User: What is the target, and where does this nanobody sit on it?

Target: MKVLFYTKDHCSLCDDAMAFLYMLERDFHFDIEERDIYTNDTWLAEYQLRIPVVEVNGEQLDCEGMSYEALADLLKRAAHE

Starting nanobody: EVQVVESGGGLVQPGGSLRLSCAASGFKSGTKTILIGWYRQAPGNQHERVAIIYLGGGGEYPDSVKGRFTISRDNAKNTGYLQMNSLKSEDTAVYYCATVLIYPDGPFFLYWGQGTQVTVSS

Here is the predicted structure of the unmutated complex.
């Protein structure tokens, strides 16, 4: 499965989320596509107040809900589909 | 030569306590330990996450150990700790420490220790 990861430089919450993804690769098989929001005007407009955002199969988890357990649940749901 | 080394395992009676340590070393200057986590695996079972701790000190636990296990870290020593209280026979497993590092120029790396045996038996 493909994991889209909307992020930016100098973002400690984004570093936490990436670390969660690295740990979760033990439990789930996925490829990470990083999207630096400052390299694309559409991403910046959509995500600048929400990063880090992880998207799998159109479902998103953003900074308000980000935790290891929430991200694991997202990946578990995606693996069932 | 990054090394992650677990210690503190052993044999303990039900209801007892153990404290595991996870020491990370050998990485270049400016590297940060973002995440320290503990997994366990008993023979014939899938591995199970038992605790993680963020750089900012937040911890997460599954229901199977919540209230009994506490993860902590000493950032000056690059060392994580898992305090295991009220141990049950179901906690018998090999416990593995994992660390996620970020290097000064941005790459993340995941390192695993070799494991330490915890046996809970009367």
């Amino acid at each position: 499965m493909k994991v889209l990861f909307y992020t930016k430089d100098h973002c400690s919450l984004c570093d936490d989320a990436m670390a969660f993804l690295y740990m979760l690769e033990r439990d789930f098989h996925f490829d990470i596509e990083e999207r630096d929001i400052y390299t694309n005007d559409t991403w910046l407009a959509e995500y600048q107040l929400r990063i880090p955002v992880v998207e799998v199969n159109g479902e998103q988890l953003d900074c308000e809900g980000m935790s290891y357990e929430a991200l694991a649940d997202l990946l578990k749901r995606a693996a069932h589909e | 030569e990054v090394q992650v080394v677990e210690s503190g395992g052993g044999l303990v009676q039900p209801g007892g306590s153990l404290r595991l340590s996870c020491a990370a070393s050998g990485f270049k200057s400016g590297t940060k330990t973002i995440l320290i986590g503990w997994y366990r695996q008993a023979p014939g079972n899938q591995h199970e996450r038992v605790a993680i701790i963020y750089l900012g000190g937040g911890g997460e636990y599954p229901d199977s150990v919540k209230g009994r296990f506490t993860i902590s870290r000493d950032n000056a020593k690059n060392t994580g700790y898992l305090q295991m209280n009220s141990l049950k026979s179901e906690d018998t497993a090999v416990y593995y420490c994992a660390t996620v590092l970020i290097y000064p120029d941005g790459p993340f790396f995941l390192y695993w220790g070799q494991g330490t045996q915890v046996t809970v038996s009367s």

Reply: It is a glutaredoxin family protein from Bacilli, possibly one domain of it. The site is mostly helical: target A19, F20, Y22, M23 and Y68 form a hydrophobic patch bordered by D15, D16, R26, D27 and E69. All structures and binding effects here are computed predictions, not experimental findings. Numbering runs sequentially along each chain rather than by an antibody scheme.

User: Call the best design so far the parent. What happens to binding with I102K?

Reply: Binder I102, in CDR3, only grazes target D15. Predicted binding improves, so this mutant becomes the parent. Lysine lies against D15 and forms a salt bridge, while binder I52 gains contact with target F20. Pairing opposite charges at the acidic edge probably explains the gain.

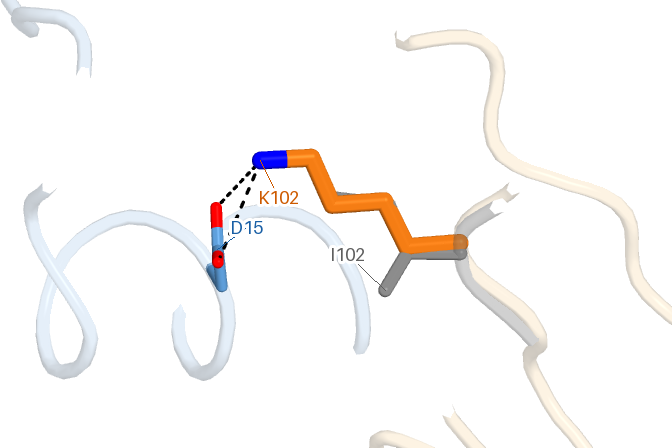
I102K beside target D15, with the old side chain gray, the new one orange and target residues blue. Here and below, any dashes link polar atoms that lie close in one sampled model; the text goes by what most predictions agree on, which may be fewer bonds.

User: Would leaving F108W off the panel mean missing a better binder?

Reply: Binder F108, in CDR3, rests against target D15, M18 and Y22. Predicted binding declines, so nothing is missed. Tryptophan keeps those contacts and adds A19, but its larger ring may fit less comfortably in the loop as it stands.

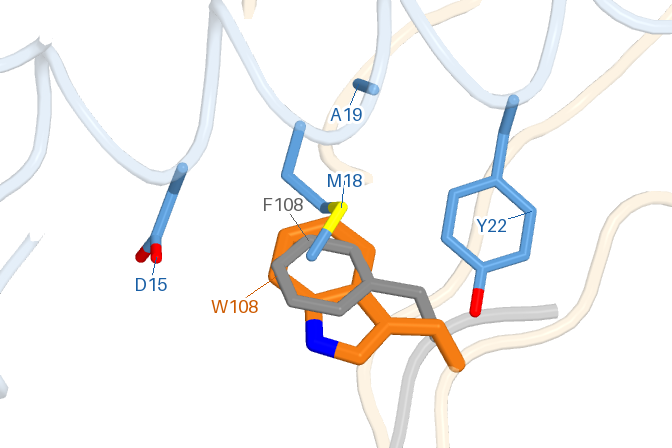
F108W with target D15, M18, A19 and Y22.

User: Does F108W+L110A favour or disfavour binding?

Reply: This also changes binder L110, another CDR3 contact for target Y22. The pair is predicted to disfavour binding. Tryptophan again adds A19 and alanine still reaches Y22, but packing is lost between binder Y39 and target R26, and between binder K102 and target D15. Since F108W is unfavourable alone, alanine's share is unclear.

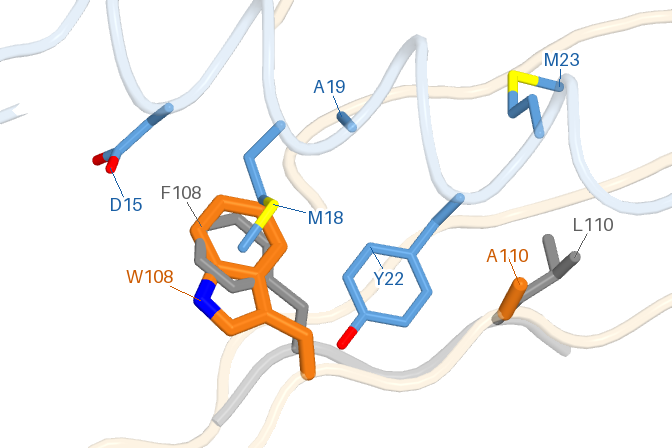
F108W+L110A with target D15, M18, A19, Y22 and M23.

User: If the binder carried L35W+F108I, would binding get stronger?

Reply: Binder L35, in CDR1, covers target A19, F20 and M23, while F108 meets D15, M18 and Y22. Predicted binding weakens greatly. No reliable bound arrangement emerges, so the new contacts are unknown. Tryptophan may crowd the centre of the patch, though neither substitution can be singled out.

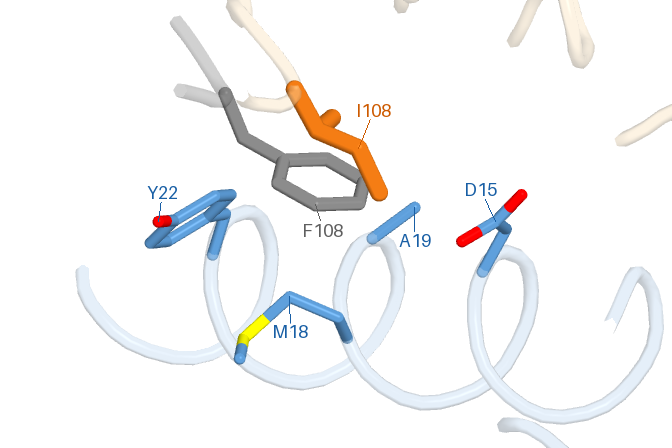
The F108I substitution with target D15, M18, A19 and Y22.

User: How would Y54L fare against the parent?

Reply: Binder Y54, in CDR2, leans on target F20. The mutant is expected to bind better and becomes the parent. Leucine touches both D16 and F20, and its smaller, aliphatic side chain may settle more easily beside the target's ring.

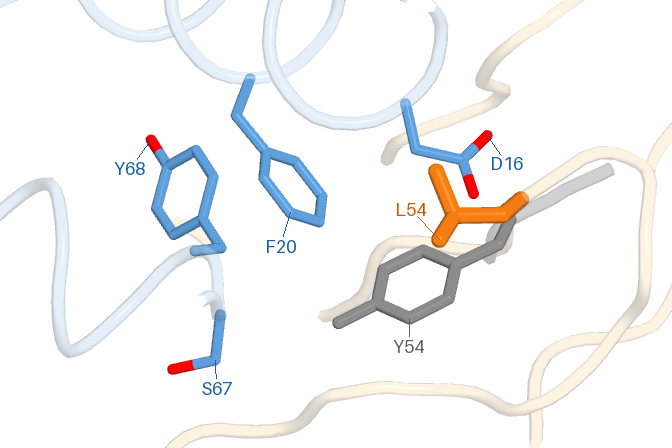
Y54L with target D16, F20, S67 and Y68.

User: What happens if we go with K28P+F109G?

Reply: Binder K28, in CDR1, has no lasting target contact, and F109, in CDR3, just brushes target Y22. Predicted binding improves, and both substitutions join the parent. Contacts are essentially unchanged and do not explain it. Proline restricts a backbone and glycine frees it, so loop shape may matter, but neither earns separate credit.

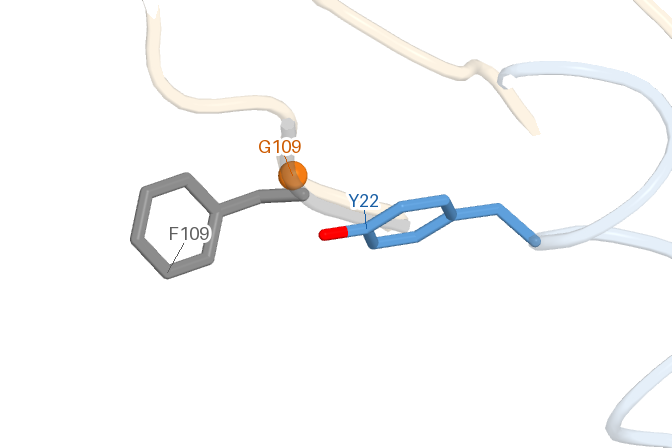
The F109G substitution with target Y22.

User: Would skipping T33I cost us a better binder?

Reply: Binder T33, in CDR1, makes no persistent contact with the target. Predicted binding is about the same, so the parent stays. Isoleucine does not engage either, which probably explains the tie. Elsewhere, binder Y39 gains a hydrogen bond to target D27, and binder E60 loses touch with target S67.

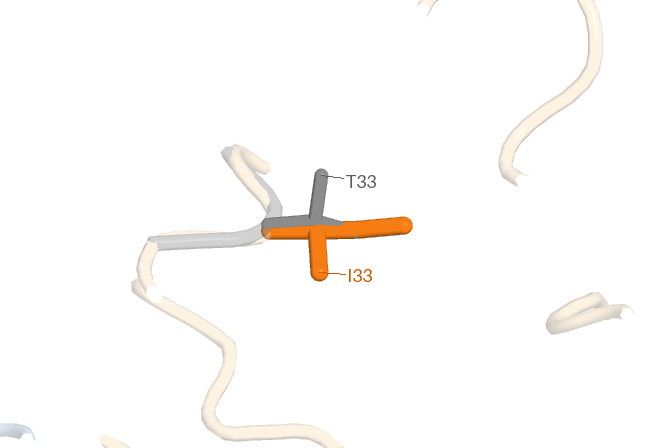
T33I, with no target residue near enough to draw.

User: Comment on whether L54Y favours or disfavours binding.

Reply: Binder L54 touches target D16 and F20. Restoring tyrosine disfavours binding in the prediction, so leucine stays. Tyrosine reaches both residues too, and the backbones of binder L55 and G56 gain hydrogen bonds to D16. The contacts therefore do not explain leucine's advantage, which may lie in shape.

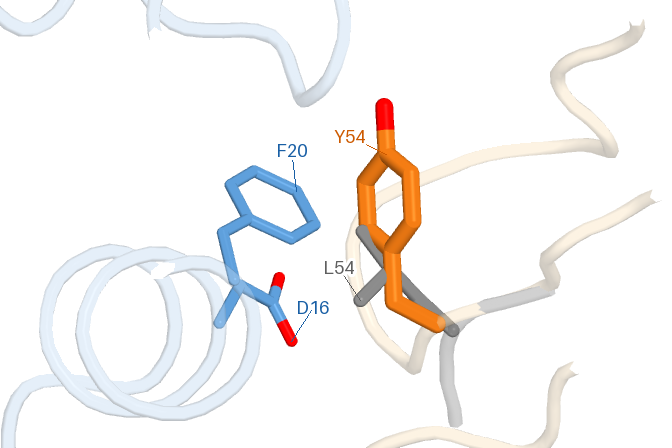
L54Y with target D16 and F20.

User: With L35H, would binding get stronger?

Reply: Binder L35 sits on target A19, F20 and M23. Binding is predicted to become far weaker. Histidine holds no stable contact, binder E60 loses its hydrogen bond to the backbone of target E69, and binder V100 leaves target Y22. A polar ring probably suits this hydrophobic centre poorly.

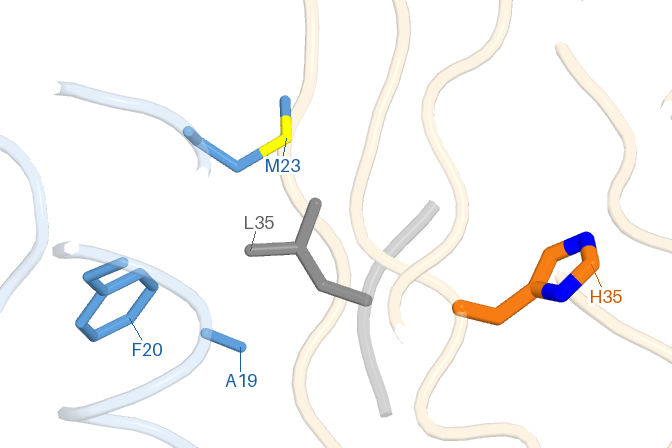
L35H with target A19, F20 and M23.

User: Were the binder to carry L35V+K102N, how would it compare?

Reply: Binder L35 covers that same centre, and K102 pairs with target D15. Expected binding is far worse than the parent's. Valine keeps leucine's partners, but asparagine loses the salt bridge and scarcely reaches D15. Target M23 trades contact with binder A98 for I52, and binder H47 gains a hydrogen bond to target R26. Lost charge and a shorter hydrophobic side chain could both contribute.

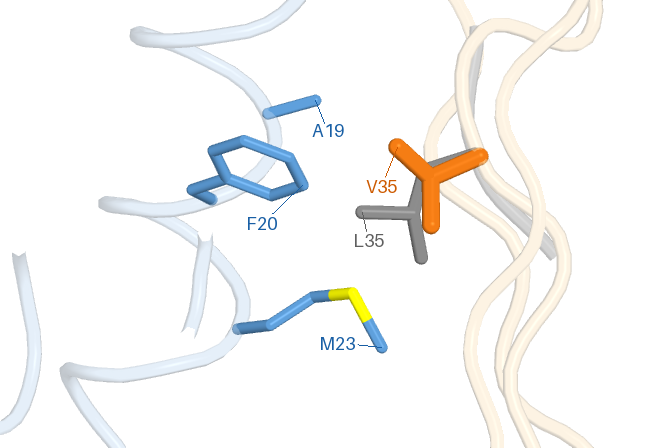
The L35V substitution with target A19, F20 and M23.

User: What does I52L do to binding?

Reply: Binder I52, in CDR2, touches target F20 and Y68. Predicted binding is roughly unchanged, and the parent stays. Leucine keeps only Y68, while binder E60 loses its packing against target S67 and Y68 and its hydrogen bond to the E69 backbone. This edge seems to tolerate some rearrangement.

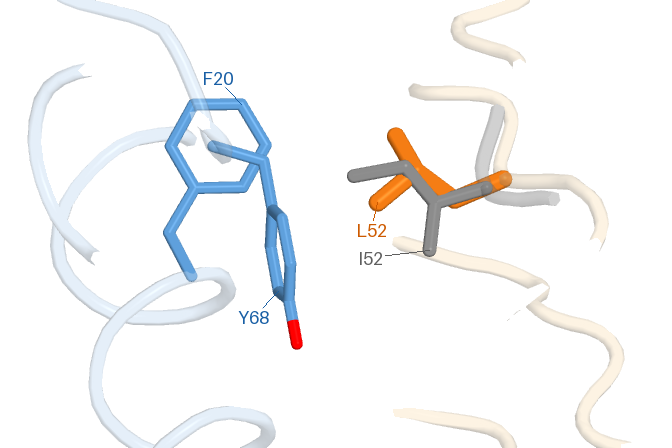
I52L with target F20 and Y68.

User: If I leave out F108R, do I miss a better binder?

Reply: Binder F108 lies against target D15, M18 and Y22. Computed binding declines, so you can drop this mutant. Arginine keeps M18 and Y22 and forms a salt bridge with target E34, but loses D15. The new charge pair apparently cannot replace the aromatic packing.

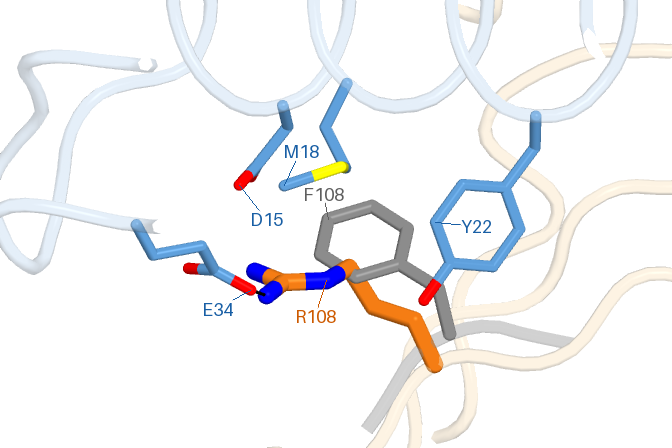
F108R with target D15, M18, Y22 and E34.

User: Is L110F favourable or unfavourable?

Reply: Binder L110 rests on target Y22. The substitution is predicted to disfavour binding. Phenylalanine meets target M23 and R26 instead, suggesting that the ring does not fit leucine's place beside Y22.

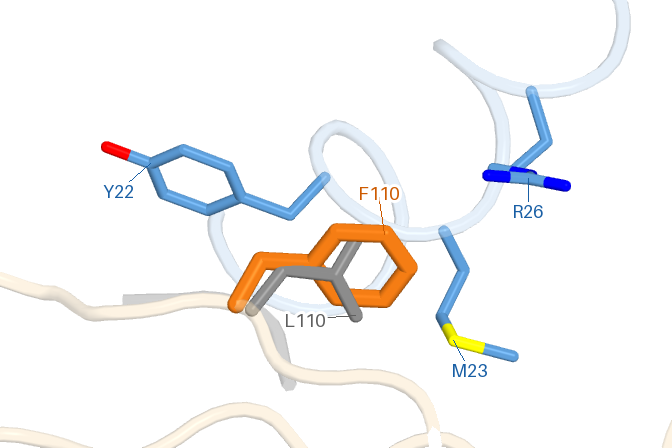
L110F with target Y22, M23 and R26.

User: Would P28S strengthen binding?

Reply: Binder P28 has no regular partner on the target. Modelled binding stays about the same, and proline is retained. Serine finds no partner either. Proline thus seems dispensable, which points to F109G in the earlier pair without proving it.

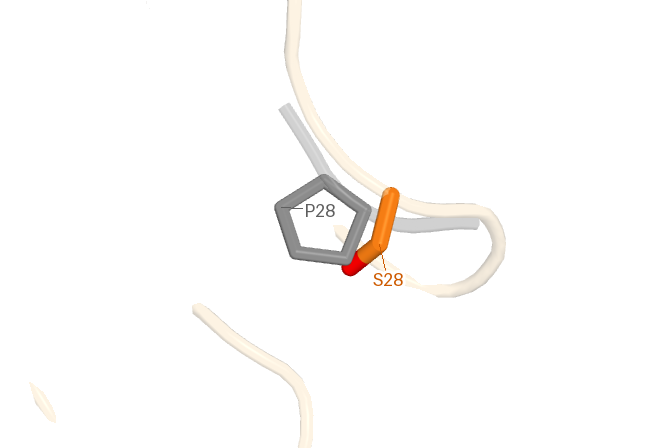
P28S, with no target residue near enough to draw.

User: How would F108L fare relative to the parent?

Reply: Binder F108 spans target D15, M18 and Y22. The mutant is expected to bind worse. Leucine keeps only M18 and Y22, and binder V100 also loses target Y22. Hydrophobicity alone seems insufficient without the ring's broad face.

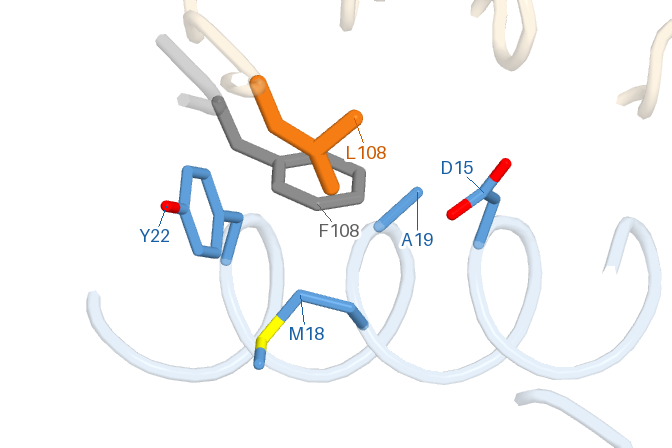
F108L with target D15, M18, A19 and Y22.

User: What happens to binding with P107A+F108W?

Reply: Binder P107, in CDR3, makes no sustained target contact, while F108 meets target D15, M18 and Y22. Predicted binding is roughly unchanged, so the parent stays. Alanine remains unengaged and tryptophan again adds A19. Removing proline may help the loop accommodate the larger ring, but the parent also differs from the one used for F108W alone.

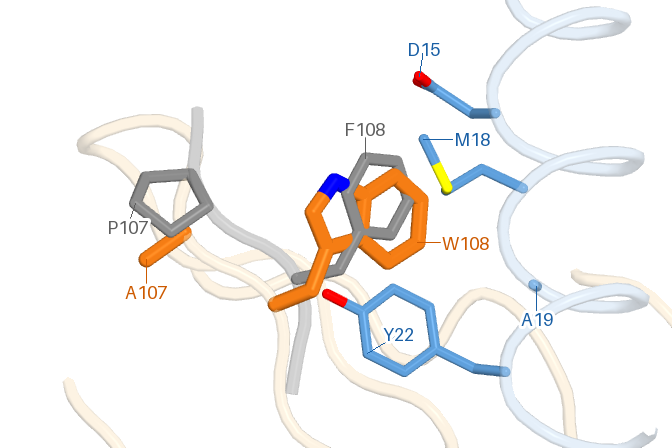
P107A+F108W with target D15, M18, A19 and Y22.

User: Which design ranks highest overall?

Reply: The one carrying K28P+Y54L+I102K+F109G. It is predicted to bind far better than the start, and its interface is modelled with confidence.

Sequence: EVQVVESGGGLVQPGGSLRLSCAASGFPSGTKTILIGWYRQAPGNQHERVAIILLGGGGEYPDSVKGRFTISRDNAKNTGYLQMNSLKSEDTAVYYCATVLKYPDGPFGLYWGQGTQVTVSS

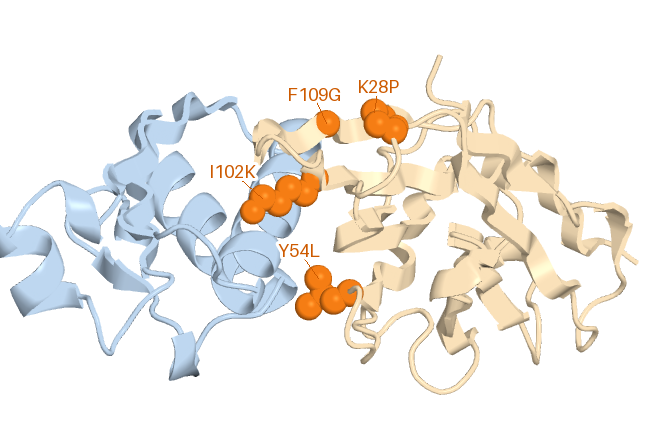
The final complex, with the target pale blue, the binder pale orange and side chains that differ from the start as orange spheres.

User: What does this target want from a binder?

Reply: The predictions favour a closely fitted hydrophobic centre, with binder L35 on target A19, F20 and M23, supported by binder I34, A98 and V100. Around it, they prefer a positive lysine at binder 102 for target D15, leucine at 54 beside target F20, and phenylalanine at 108 with leucine at 110 against target Y22.

Binder framework residues Y39, H47, R49 and W112 cover target M23, R26, D27, Y68 and E69, and binder E60 hydrogen-bonds to the target backbone, though no mutant tests these directly. Binder positions 28, 33 and 52 tolerate the alternatives P28S, T33I and I52L.

The predictions argue against a polar ring at binder 35, aromatic rings at 54 or 110, and replacing F108 alone with tryptophan, arginine or leucine. They favour side chains that fit over those that merely add contacts.